# Antibody loops against a sigma-70 family sigma factor

The surface covered by this binder consisted of short helical stretches and their adjoining loops, with charged, polar and hydrophobic side chains close together. It belonged to a sigma-70 family RNA polymerase sigma factor from Bacillota, possibly represented by a single domain.

Target sequence: LFSVACFLTVHEHSLAAALARLPEQTQEEIFLYYFQHLTQKEIGEQSGWTRSTIGRHIRLALKRLKEEMEVLSHE

Starting antibody Fv: VH: QVQLQQPGTELVNPGASLKMSCKTSGYDIEYTYIHWVKQTPGQGLEWIGAIFLYNGETSYSQKFKGKATLTTDTSSSTAYMQLSSLTSEDSAVYYCARSTLSGFKYWGQGTSVTVSS VL: QIVLTQSPSSLAVSVGEKVTLSCKSSQSLAYEGKPVISLAWYQQKSGRSPKLLLHWASTRESGVPDRFTGSGSGTDFTLTISSVKAEDLAVYYCQQYYNMPSTFGGGTKLEIK

Predicted starting complex, target first:
């Protein structure tokens, strides 16, 4: 498995397709936070960023994911 | 694809400052962290710091605070590192790298800096 | 900061031999109850930039041959090359990205007899 989108293709096609439209790092942030259950502090420690910075990145990622899900729902 | 382009060689005088570039291309430029790594034969690979291209936020290794300054020009997709007050100890190869949360996947070719004595 | 100690510092082997490189961390790189381990392996050929081979200790990057495998838990990690090829001549580095500052091992130089 090379990305979160590849993992999710087995389980949920529309979510996987939306994730695949996101930048690679954004996909990894979502994977680590929501699927591997790392805390934002733990993710920040990996990337050299504070917990608050990772929190902001994850919020941006979710906003972007919501937008991509809406695009796919109208197709 | 993702590429990082760095100048190859810089020869500089002691005491000077040097600003080197890392031009990135490819997708995801808005969500790109650019990391800088120093390599010397005696000390190997050392992380210097990182900059988030989206908003210019920086993080520095304590060792390099005051020595290195990271900036960005998002209109040209270029990150910069300035080294101040150069000494022979700053002679090294300097890489920029683009991370994912699974390590440094994309590397520039490195800038070889020689500080003349 | 986390210290990574690689061994051996260098070795020479013949084409086709199995090679095992060690990386030991001064503290655990694992997250309790979670499968993610924040260790990467890099290959660096002379005059070239490092190339990411493995992340999360054992996950191969796309395009990395099957002969490269990683293993380990917590503090003790290995990179294994099951049948060395001449093109594997390089220095191999481990890197922890468990916390800041990210640090690298001192490297293992692999030579081909």
């Amino acid at each position: 498995l090379f990305s979160v989108a590849c993992f999710l293709t087995v389980h949920e096609h529309s979510l996987a397709a939306a994730l695949a439209r996101l930048p690679e790092q954004t996909q990894e942030e979502i994977f680590l936070y929501y699927f591997q259950h790392l805390t934002q502090k733990e993710i920040g420690e990996q990337s050299g960023w504070t917990r608050s910075t990772i929190g902001r990145h994850i919020r941006l990622a979710l906003k972007r994911l919501k937008e991509e899900m809406e695009v796919l729902s109208h197709e | 694809q993702v590429q990082l382009q760095q100048p190859g060689t810089e020869l500089v005088n002691p005491g000077a400052s040097l600003k080197m570039s890392c031009k990135t291309s490819g997708y995801d430029i808005e969500y790109t962290y650019i990391h800088w790594v120093k390599q010397t034969p005696g000390q190997g690979l050392e992380w210097i710091g990182a900059i988030f291209l989206y908003n210019g936020e920086t993080s520095y290794s304590q060792k390099f605070k005051g020595k290195a300054t990271l900036t960005t020009d998002t209109s040209s997709s270029t990150a910069y590192m300035q080294l101040s007050s150069l000494t022979s100890e700053d002679s090294a190869v300097y890489y920029c790298a683009r991370s994912t949360l699974s390590g440094f996947k994309y590397w520039g070719q490195g800038t070889s800096v020689t500080v003349s004595s | 900061q986390i210290v990574l100690t690689q061994s051996p510092s260098s070795l020479a082997v013949s084409v086709g031999e199995k090679v095992t490189l060690s990386c030991k961390s001064s503290q655990s790189l694992a997250y309790e109850g979670k499968p993610v381990i924040s260790l990467a392996w890099y290959q660096q050929k002379s005059g070239r930039s490092p190339k990411l081979l493995l992340h999360w200790a054992s996950t191969r990057e796309s395009g990395v041959p099957d002969r490269f495998t990683g293993s380990g838990s917590g503090t003790d990690f290995t990179l294994t090359i099951s049948s060395v090829k001449a093109e594997d001549l390089a220095v191999y580095y481990c890197q922890q990205y468990y916390n800041m500052p990210s640090t690298f091992g001192g490297g293992t130089k692999l030579e081909i007899k």

All structures and outcomes here were computed by a structural model, and none was verified by measurement. The prefixes H: and L: mark the binder's heavy and light chains, each numbered sequentially, and unprefixed residues belong to the target.

The starting design was the first running best. It could not be placed reliably on the target, so its contacts were unknown.

## Arginine in place of H:Tyr33, glutamate in place of L:Tyr98

These mutations put charges into CDR-H1 and CDR-L3, replacing tyrosines without known partners. The predicted verdict on the pair was reduced binding. The placement stayed uncertain, and neither charge could be blamed individually. Both were dropped.

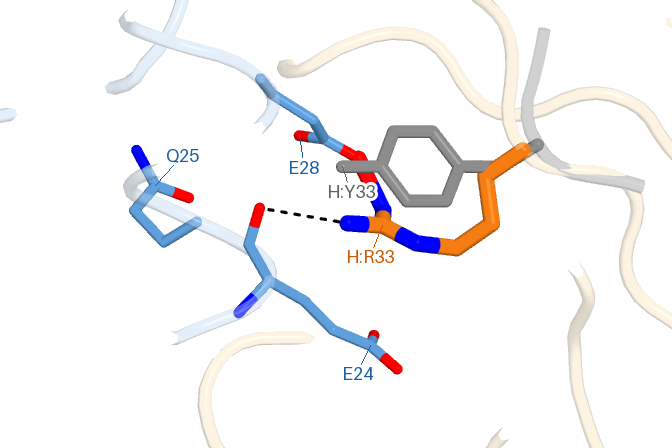
Arginine (orange) in place of H:Tyr33 (gray), with target Glu24, Gln25 and Glu28 (blue) and the old binder overlaid on the new pose. Each close-up shows one of several predicted models, with close polar atoms joined by dashes; the text follows the consensus of the predictions, so the two can differ.

## Phenylalanine in place of L:Tyr31

This mutation removed the hydroxyl from a CDR-L1 tyrosine whose contacts were unknown. Here was the prediction for the variant: it bound about as well as the running best. The phenylalanine rested against Leu38, Glu42 and Gln46, but those contacts brought no advantage, and it was not kept.

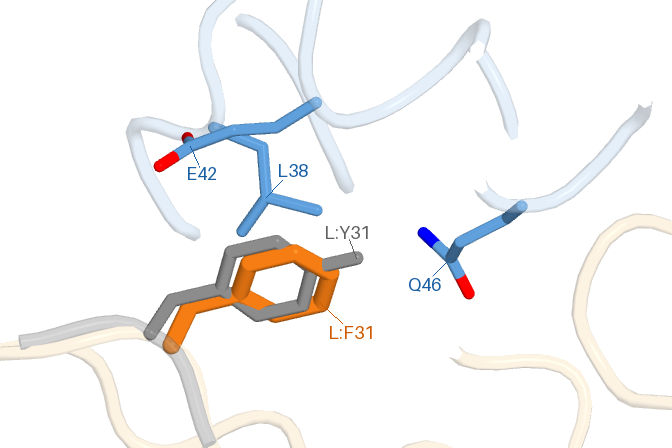
Phenylalanine in place of L:Tyr31, with target Leu38, Glu42 and Gln46.

## Lysine in place of H:Leu101, leucine in place of L:Tyr31

CDR-H3 gained a charge and CDR-L1 lost a ring, both at positions without established contacts. The computed binding verdict: worsened. No dependable pose emerged to separate the two effects, and the pair was discarded.

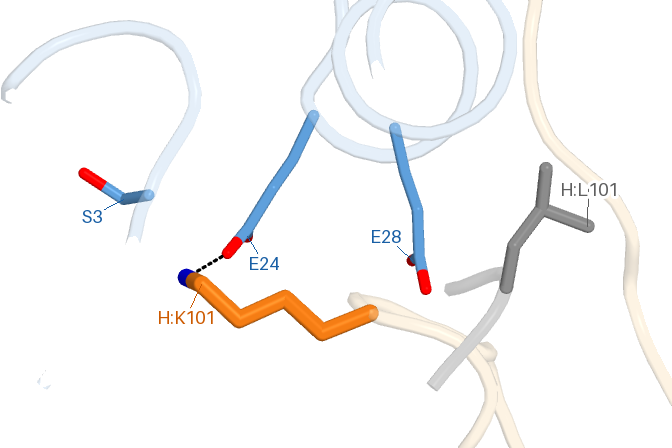
Lysine in place of H:Leu101, with target Ser3, Glu24 and Glu28 and the old binder overlaid on the new pose.

## Histidine in place of H:Tyr27

A smaller, more polar ring replaced a CDR-H1 tyrosine with no assigned partner. The verdict on histidine was essentially unchanged predicted binding. The binder's position remained unresolved, and the tyrosine stayed.

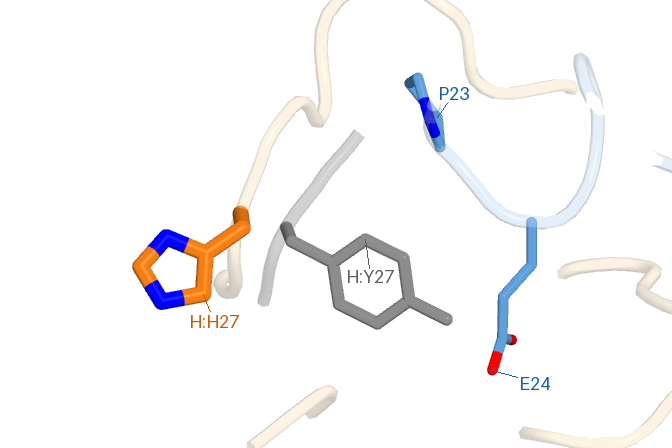
Histidine in place of H:Tyr27, with target Pro23 and Glu24.

## Tyrosine in place of L:Arg60, asparagine in place of L:Met100

The old residues, in CDR-L2 and CDR-L3 respectively, had no known contacts. For this variant, the model expected much the same binding. The asparagine lay against Gly48, while the tyrosine found no consistent partner. Neither was carried forward.

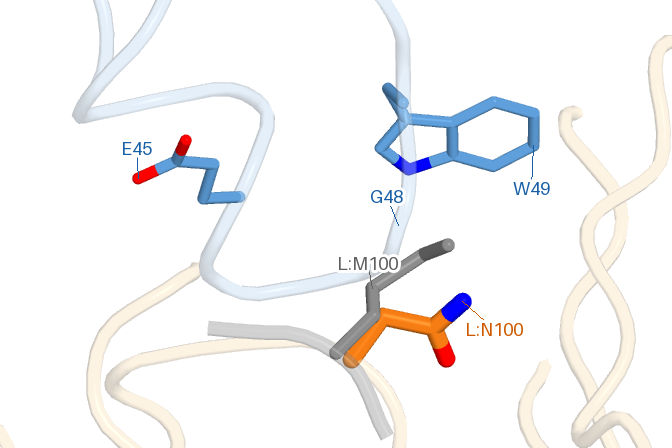
Asparagine in place of L:Met100, with target Glu45, Gly48 and Trp49.

## Lysine in place of H:Leu101, histidine in place of H:Tyr106

Both mutations altered CDR-H3 residues whose partners were undetermined. Predicted binding, with the pair installed: weaker. No reliable contacts explained the loss. Both variants carrying H:Lys101 had now fared worse, which cast suspicion on the lysine without isolating it. The running best stood.

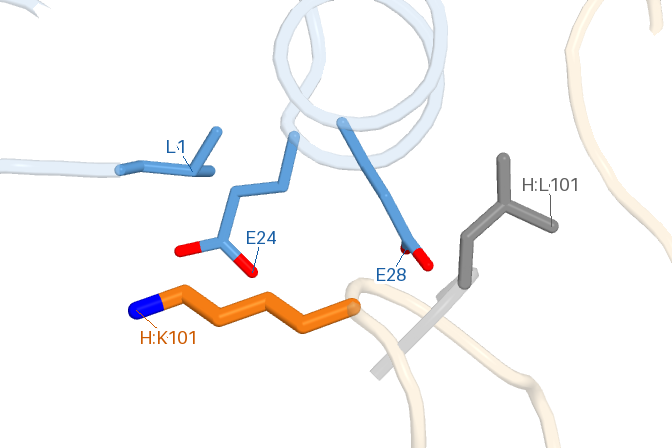
Lysine in place of H:Leu101, with target Leu1, Glu24 and Glu28 and the old binder overlaid on the new pose.

## Tryptophan in place of H:Glu30, lysine in place of L:Tyr31

CDR-H1 lost a negative charge and CDR-L1 gained a positive one, at sites with no defined contacts. The modelled verdict was reduced binding. The pose was too uncertain to show why, and both mutations were rejected.

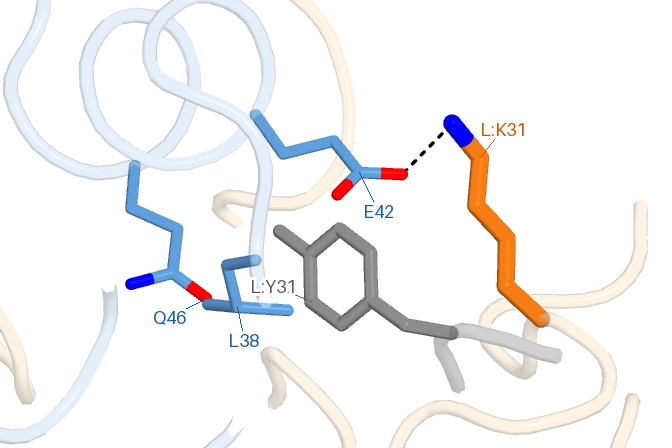
Lysine in place of L:Tyr31, with target Leu38, Glu42 and Gln46.

## Tyrosine in place of H:Leu101, isoleucine in place of L:Trp56

CDR-H3 acquired a ring while CDR-L2 gave one up, and neither old residue had an identified partner. The prediction here was that the variant bound about equally well. It still lacked a settled position and was set aside.

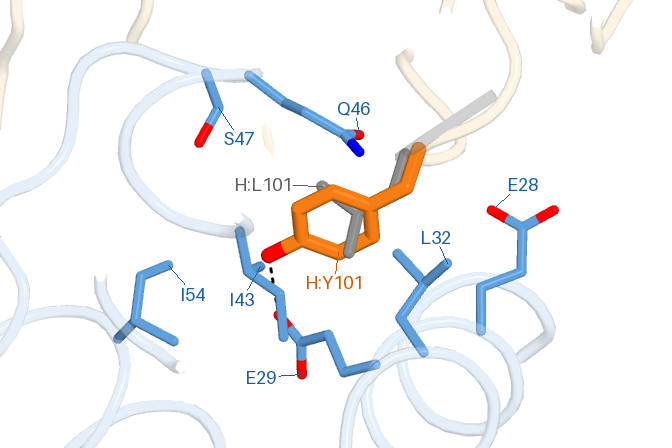
Tyrosine in place of H:Leu101, with target residues including Glu28, Leu32, Gln46 and Ser47.

## Threonine in place of H:Glu30, leucine in place of L:Pro35

These mutations removed a CDR-H1 charge and a rigid CDR-L1 proline, both with unknown contacts. The expected binding verdict: steady. With no trustworthy pose, this said little about either position's value in a formed interface. Neither mutation was retained.

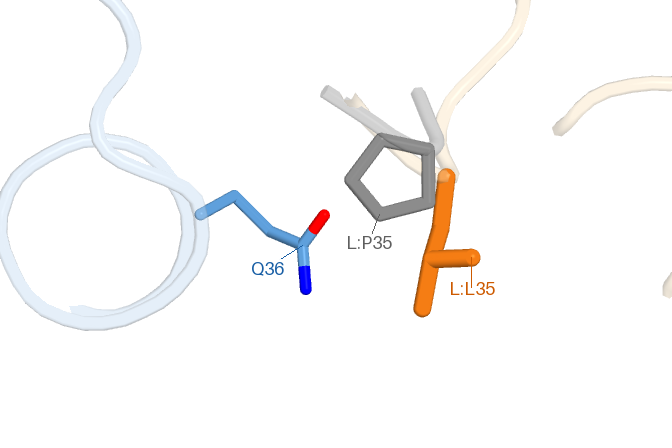
Leucine in place of L:Pro35, with target Gln36.

## Threonine in place of H:Tyr31

A small branched side chain replaced a CDR-H1 ring with no established partner. The computed verdict on threonine was little change in binding. The placement remained doubtful, and the tyrosine was kept.

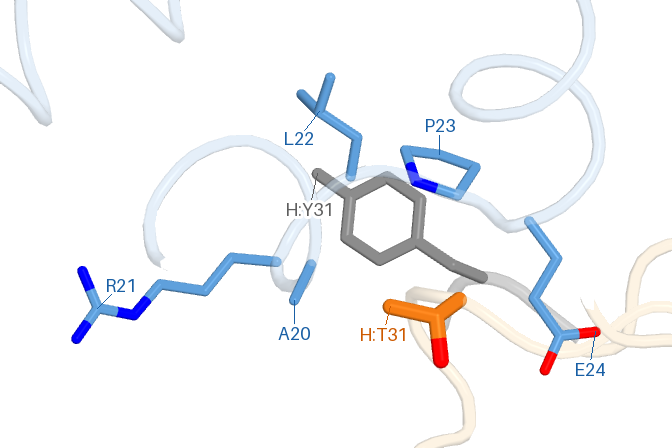
Threonine in place of H:Tyr31, with target Ala20 through Glu24 and the old binder overlaid on the new pose.

## Tyrosine in place of L:Ser38

This mutation greatly enlarged a CDR-L1 residue whose contacts were undefined. As modelled, the variant bound the target less well. No credible pose accounted for the decline, and the serine stayed.

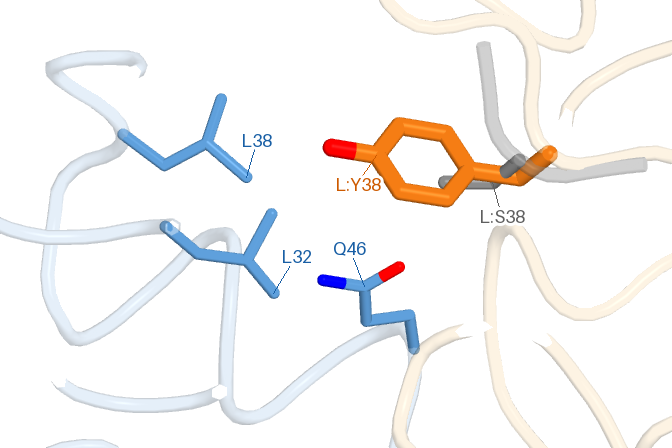
Tyrosine in place of L:Ser38, with target Leu32, Leu38 and Gln46.

## Asparagine in place of L:Ser62

One small polar residue replaced another at a CDR-L2 position without known partners. Predicted binding, with asparagine: about level. The binder still had no clear placement, and the running best was unchanged.

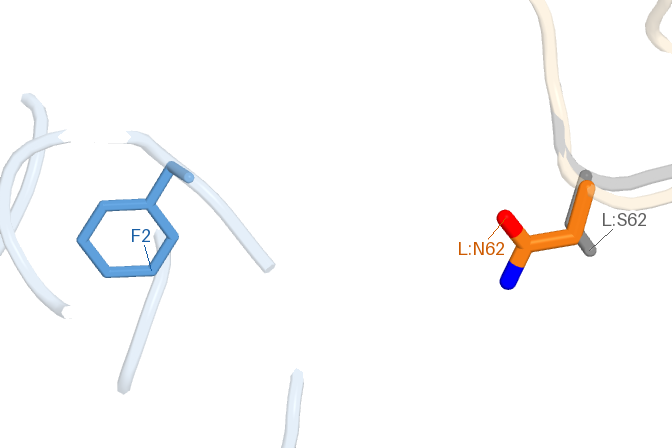
Asparagine in place of L:Ser62, with target Phe2.

## Methionine in place of H:Tyr33

A flexible, nonpolar chain replaced this CDR-H1 tyrosine, whose contacts were unknown. The predicted verdict on methionine was greatly improved binding.

The binder now had a defined pose, with H:Met33 against Gly48 in a target loop. Glycine has no side chain, so a neighbor can approach its backbone closely. Methionine probably fitted there more easily than a rigid tyrosine or the charged arginine tried earlier in a pair. This variant became the running best.

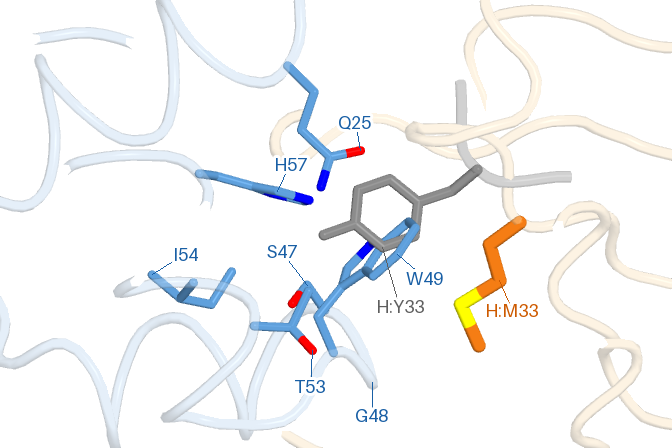
Methionine in place of H:Tyr33, with target residues including Ser47, Gly48, Trp49 and Thr53.

## Leucine in place of L:Tyr31, phenylalanine in place of L:Ser38

In CDR-L1 of the running best, L:Tyr31 lay against Leu38 and Glu42, while L:Ser38 only grazed Gln46. Here was the prediction for the double variant: it bound better.

L:Leu31 kept the tyrosine's partners, and L:Phe38 pressed against Leu38 and Gln46. Elsewhere, H:Leu101 met Gln25, H:Lys105 met Glu24, and the backbone of L:Tyr97 formed a hydrogen bond with Gln46.

The pair plausibly covered the target's hydrophobic Leu38 more fully, but neither mutation could take the credit alone. Context may have mattered, since L:Leu31 in another pair and the similar L:Tyr38 had both appeared in poorer variants before H:Met33 was present. Both mutations joined the running best.

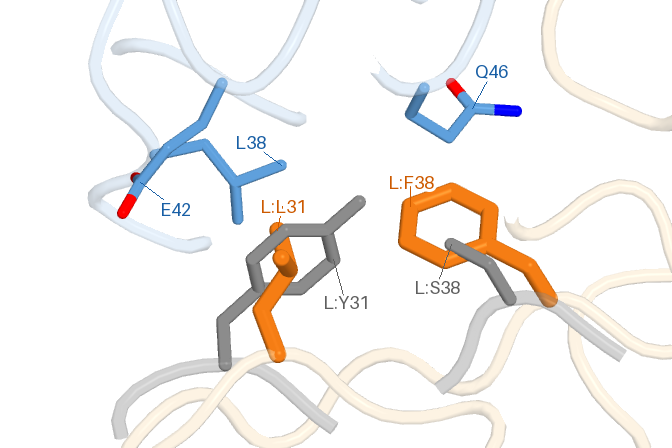
Leucine in place of L:Tyr31 and phenylalanine in place of L:Ser38, with target Leu38, Glu42 and Gln46.

## Serine in place of H:Thr100

This CDR-H3 threonine leaned on Glu24 and hydrogen-bonded to Glu28. The computed binding verdict, with serine: worsened.

Serine preserved the bond to Glu28 but lost the contact with Glu24, and the hydrogen bond from H:Tyr106 to Glu24 also disappeared. Threonine's extra methyl group probably helped seat the loop against this acidic helix, which a hydroxyl alone did less well. Threonine was retained.

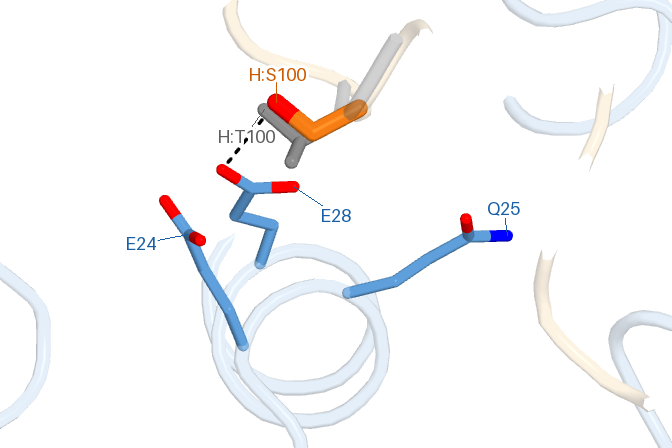
Serine in place of H:Thr100, with target Glu24, Gln25 and Glu28.

## Threonine in place of L:Tyr97

This CDR-L3 tyrosine reached the target through a backbone hydrogen bond to Gln46. The modelled verdict on threonine was improved binding.

The backbone bond survived, and H:Leu101 gained its own backbone hydrogen bond to Gln46. The ring had made no evident target contact, so removing its bulk may have let neighboring CDR-H3 settle closer. The mutation was carried into the new running best.

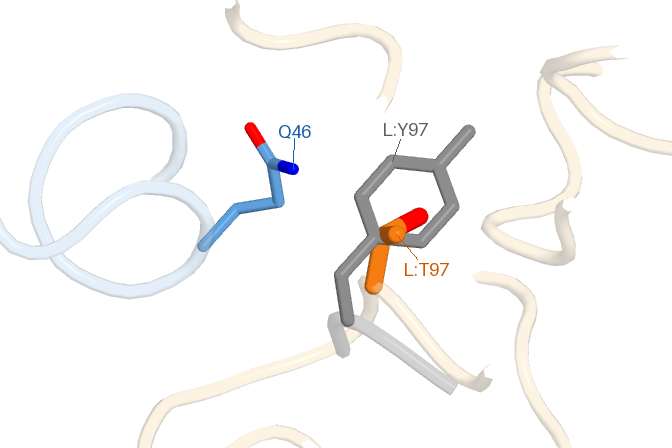
Threonine in place of L:Tyr97, with target Gln46.

## Histidine in place of H:Ser102

This CDR-H3 serine hydrogen-bonded to Glu28. With histidine there, the model expected the variant to bind less well.

Histidine kept the bond and also lay against Glu28, as did H:Thr100. However, H:Leu101 lost Ser47, L:Phe38 lost Leu32, and L:Trp56 lost Glu28. The larger ring apparently gained local contact at the cost of the surrounding fit, and the serine stayed.

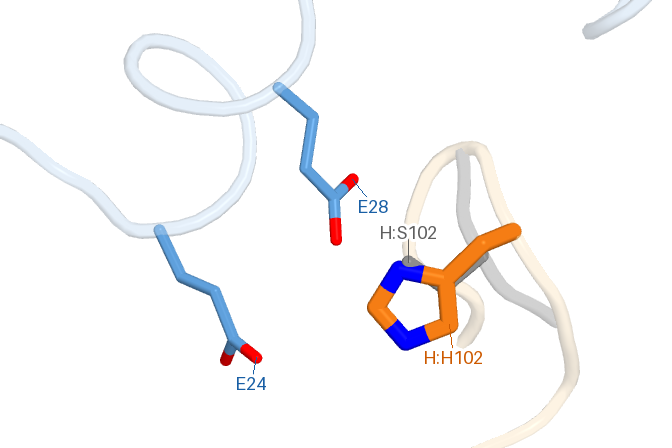
Histidine in place of H:Ser102, with target Glu24 and Glu28.

## Tryptophan in place of H:Glu30

This CDR-H1 glutamate formed a salt bridge with Arg56. Predicted binding, with tryptophan alone: weaker.

The ring only brushed Trp49 and His57, probably a poor exchange for a complementary charge. Threonine had made little difference here earlier, but that was in a pair, in a binder without a settled pose. Glutamate was kept.

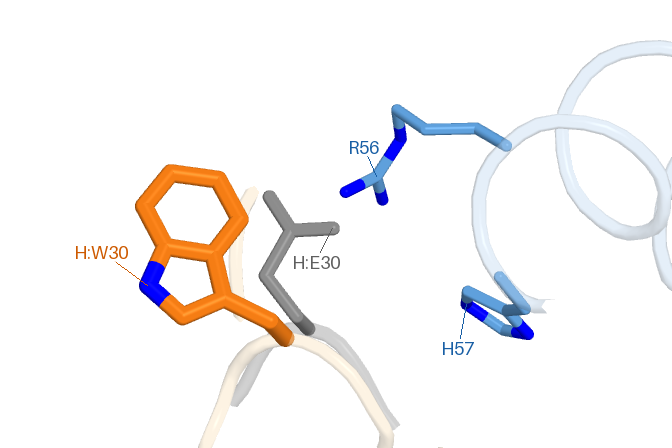
Tryptophan in place of H:Glu30, with target Arg56 and His57.

## The overall best design

Final sequence: VH: QVQLQQPGTELVNPGASLKMSCKTSGYDIEYTMIHWVKQTPGQGLEWIGAIFLYNGETSYSQKFKGKATLTTDTSSSTAYMQLSSLTSEDSAVYYCARSTLSGFKYWGQGTSVTVSS VL: QIVLTQSPSSLAVSVGEKVTLSCKSSQSLALEGKPVIFLAWYQQKSGRSPKLLLHWASTRESGVPDRFTGSGSGTDFTLTISSVKAEDLAVYYCQQTYNMPSTFGGGTKLEIK

The overall best carried H:Met33, L:Leu31, L:Phe38 and L:Thr97. Its predicted binding was far better than that of the start, although the modelled interface was only moderately certain.

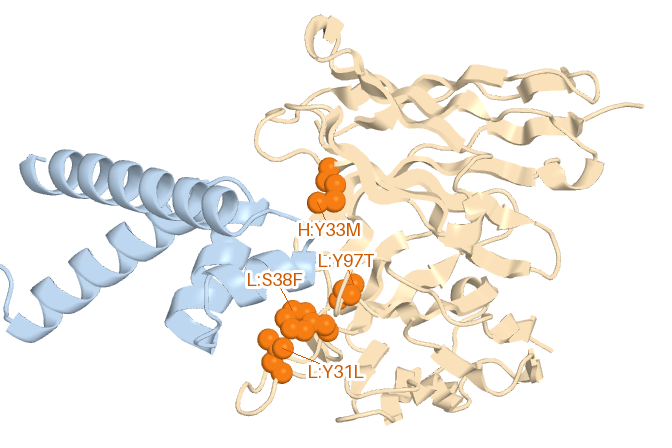
The whole final complex, with the target in pale blue, the binder in pale orange and the side chains that differ from the start as orange spheres.

## What the predictions favored for this target

At the Gly48 and Trp49 loop, the predictions favored flexible, nonpolar H:Met33, the source of the largest gain. The rings of H:Phe52 and H:Tyr54 also covered Trp49. Nearby, H:Tyr31 rested on Pro23 and His57, and Arg56 was best met by the negative charge of H:Glu30.

At Glu24 and Glu28, the model favored compact hydrogen-bond donors, H:Thr100 and H:Ser102, supported by bonds to Glu24 from positively charged H:Lys105 and from H:Tyr106. Hydrophobic H:Leu101 spanned the center, from Gln25 and Leu32 to Ser47.

Around Leu32 and Leu38, the favored design offered nonpolar surface from L:Leu31, L:Val36, L:Phe38 and L:Trp56, while L:Lys34 paired with Glu42. Gln46 was engaged by the binder's backbone, with small L:Thr97 preferred to tyrosine.

The predictions argued against trimming H:Thr100 to serine, crowding H:Ser102 with histidine, or trading the H:Glu30 salt bridge for bulk. Positive charges replacing H:Tyr33, H:Leu101 or L:Tyr31 also looked unpromising despite the target's nearby glutamates, although these were tried only in pairs and without a reliable pose.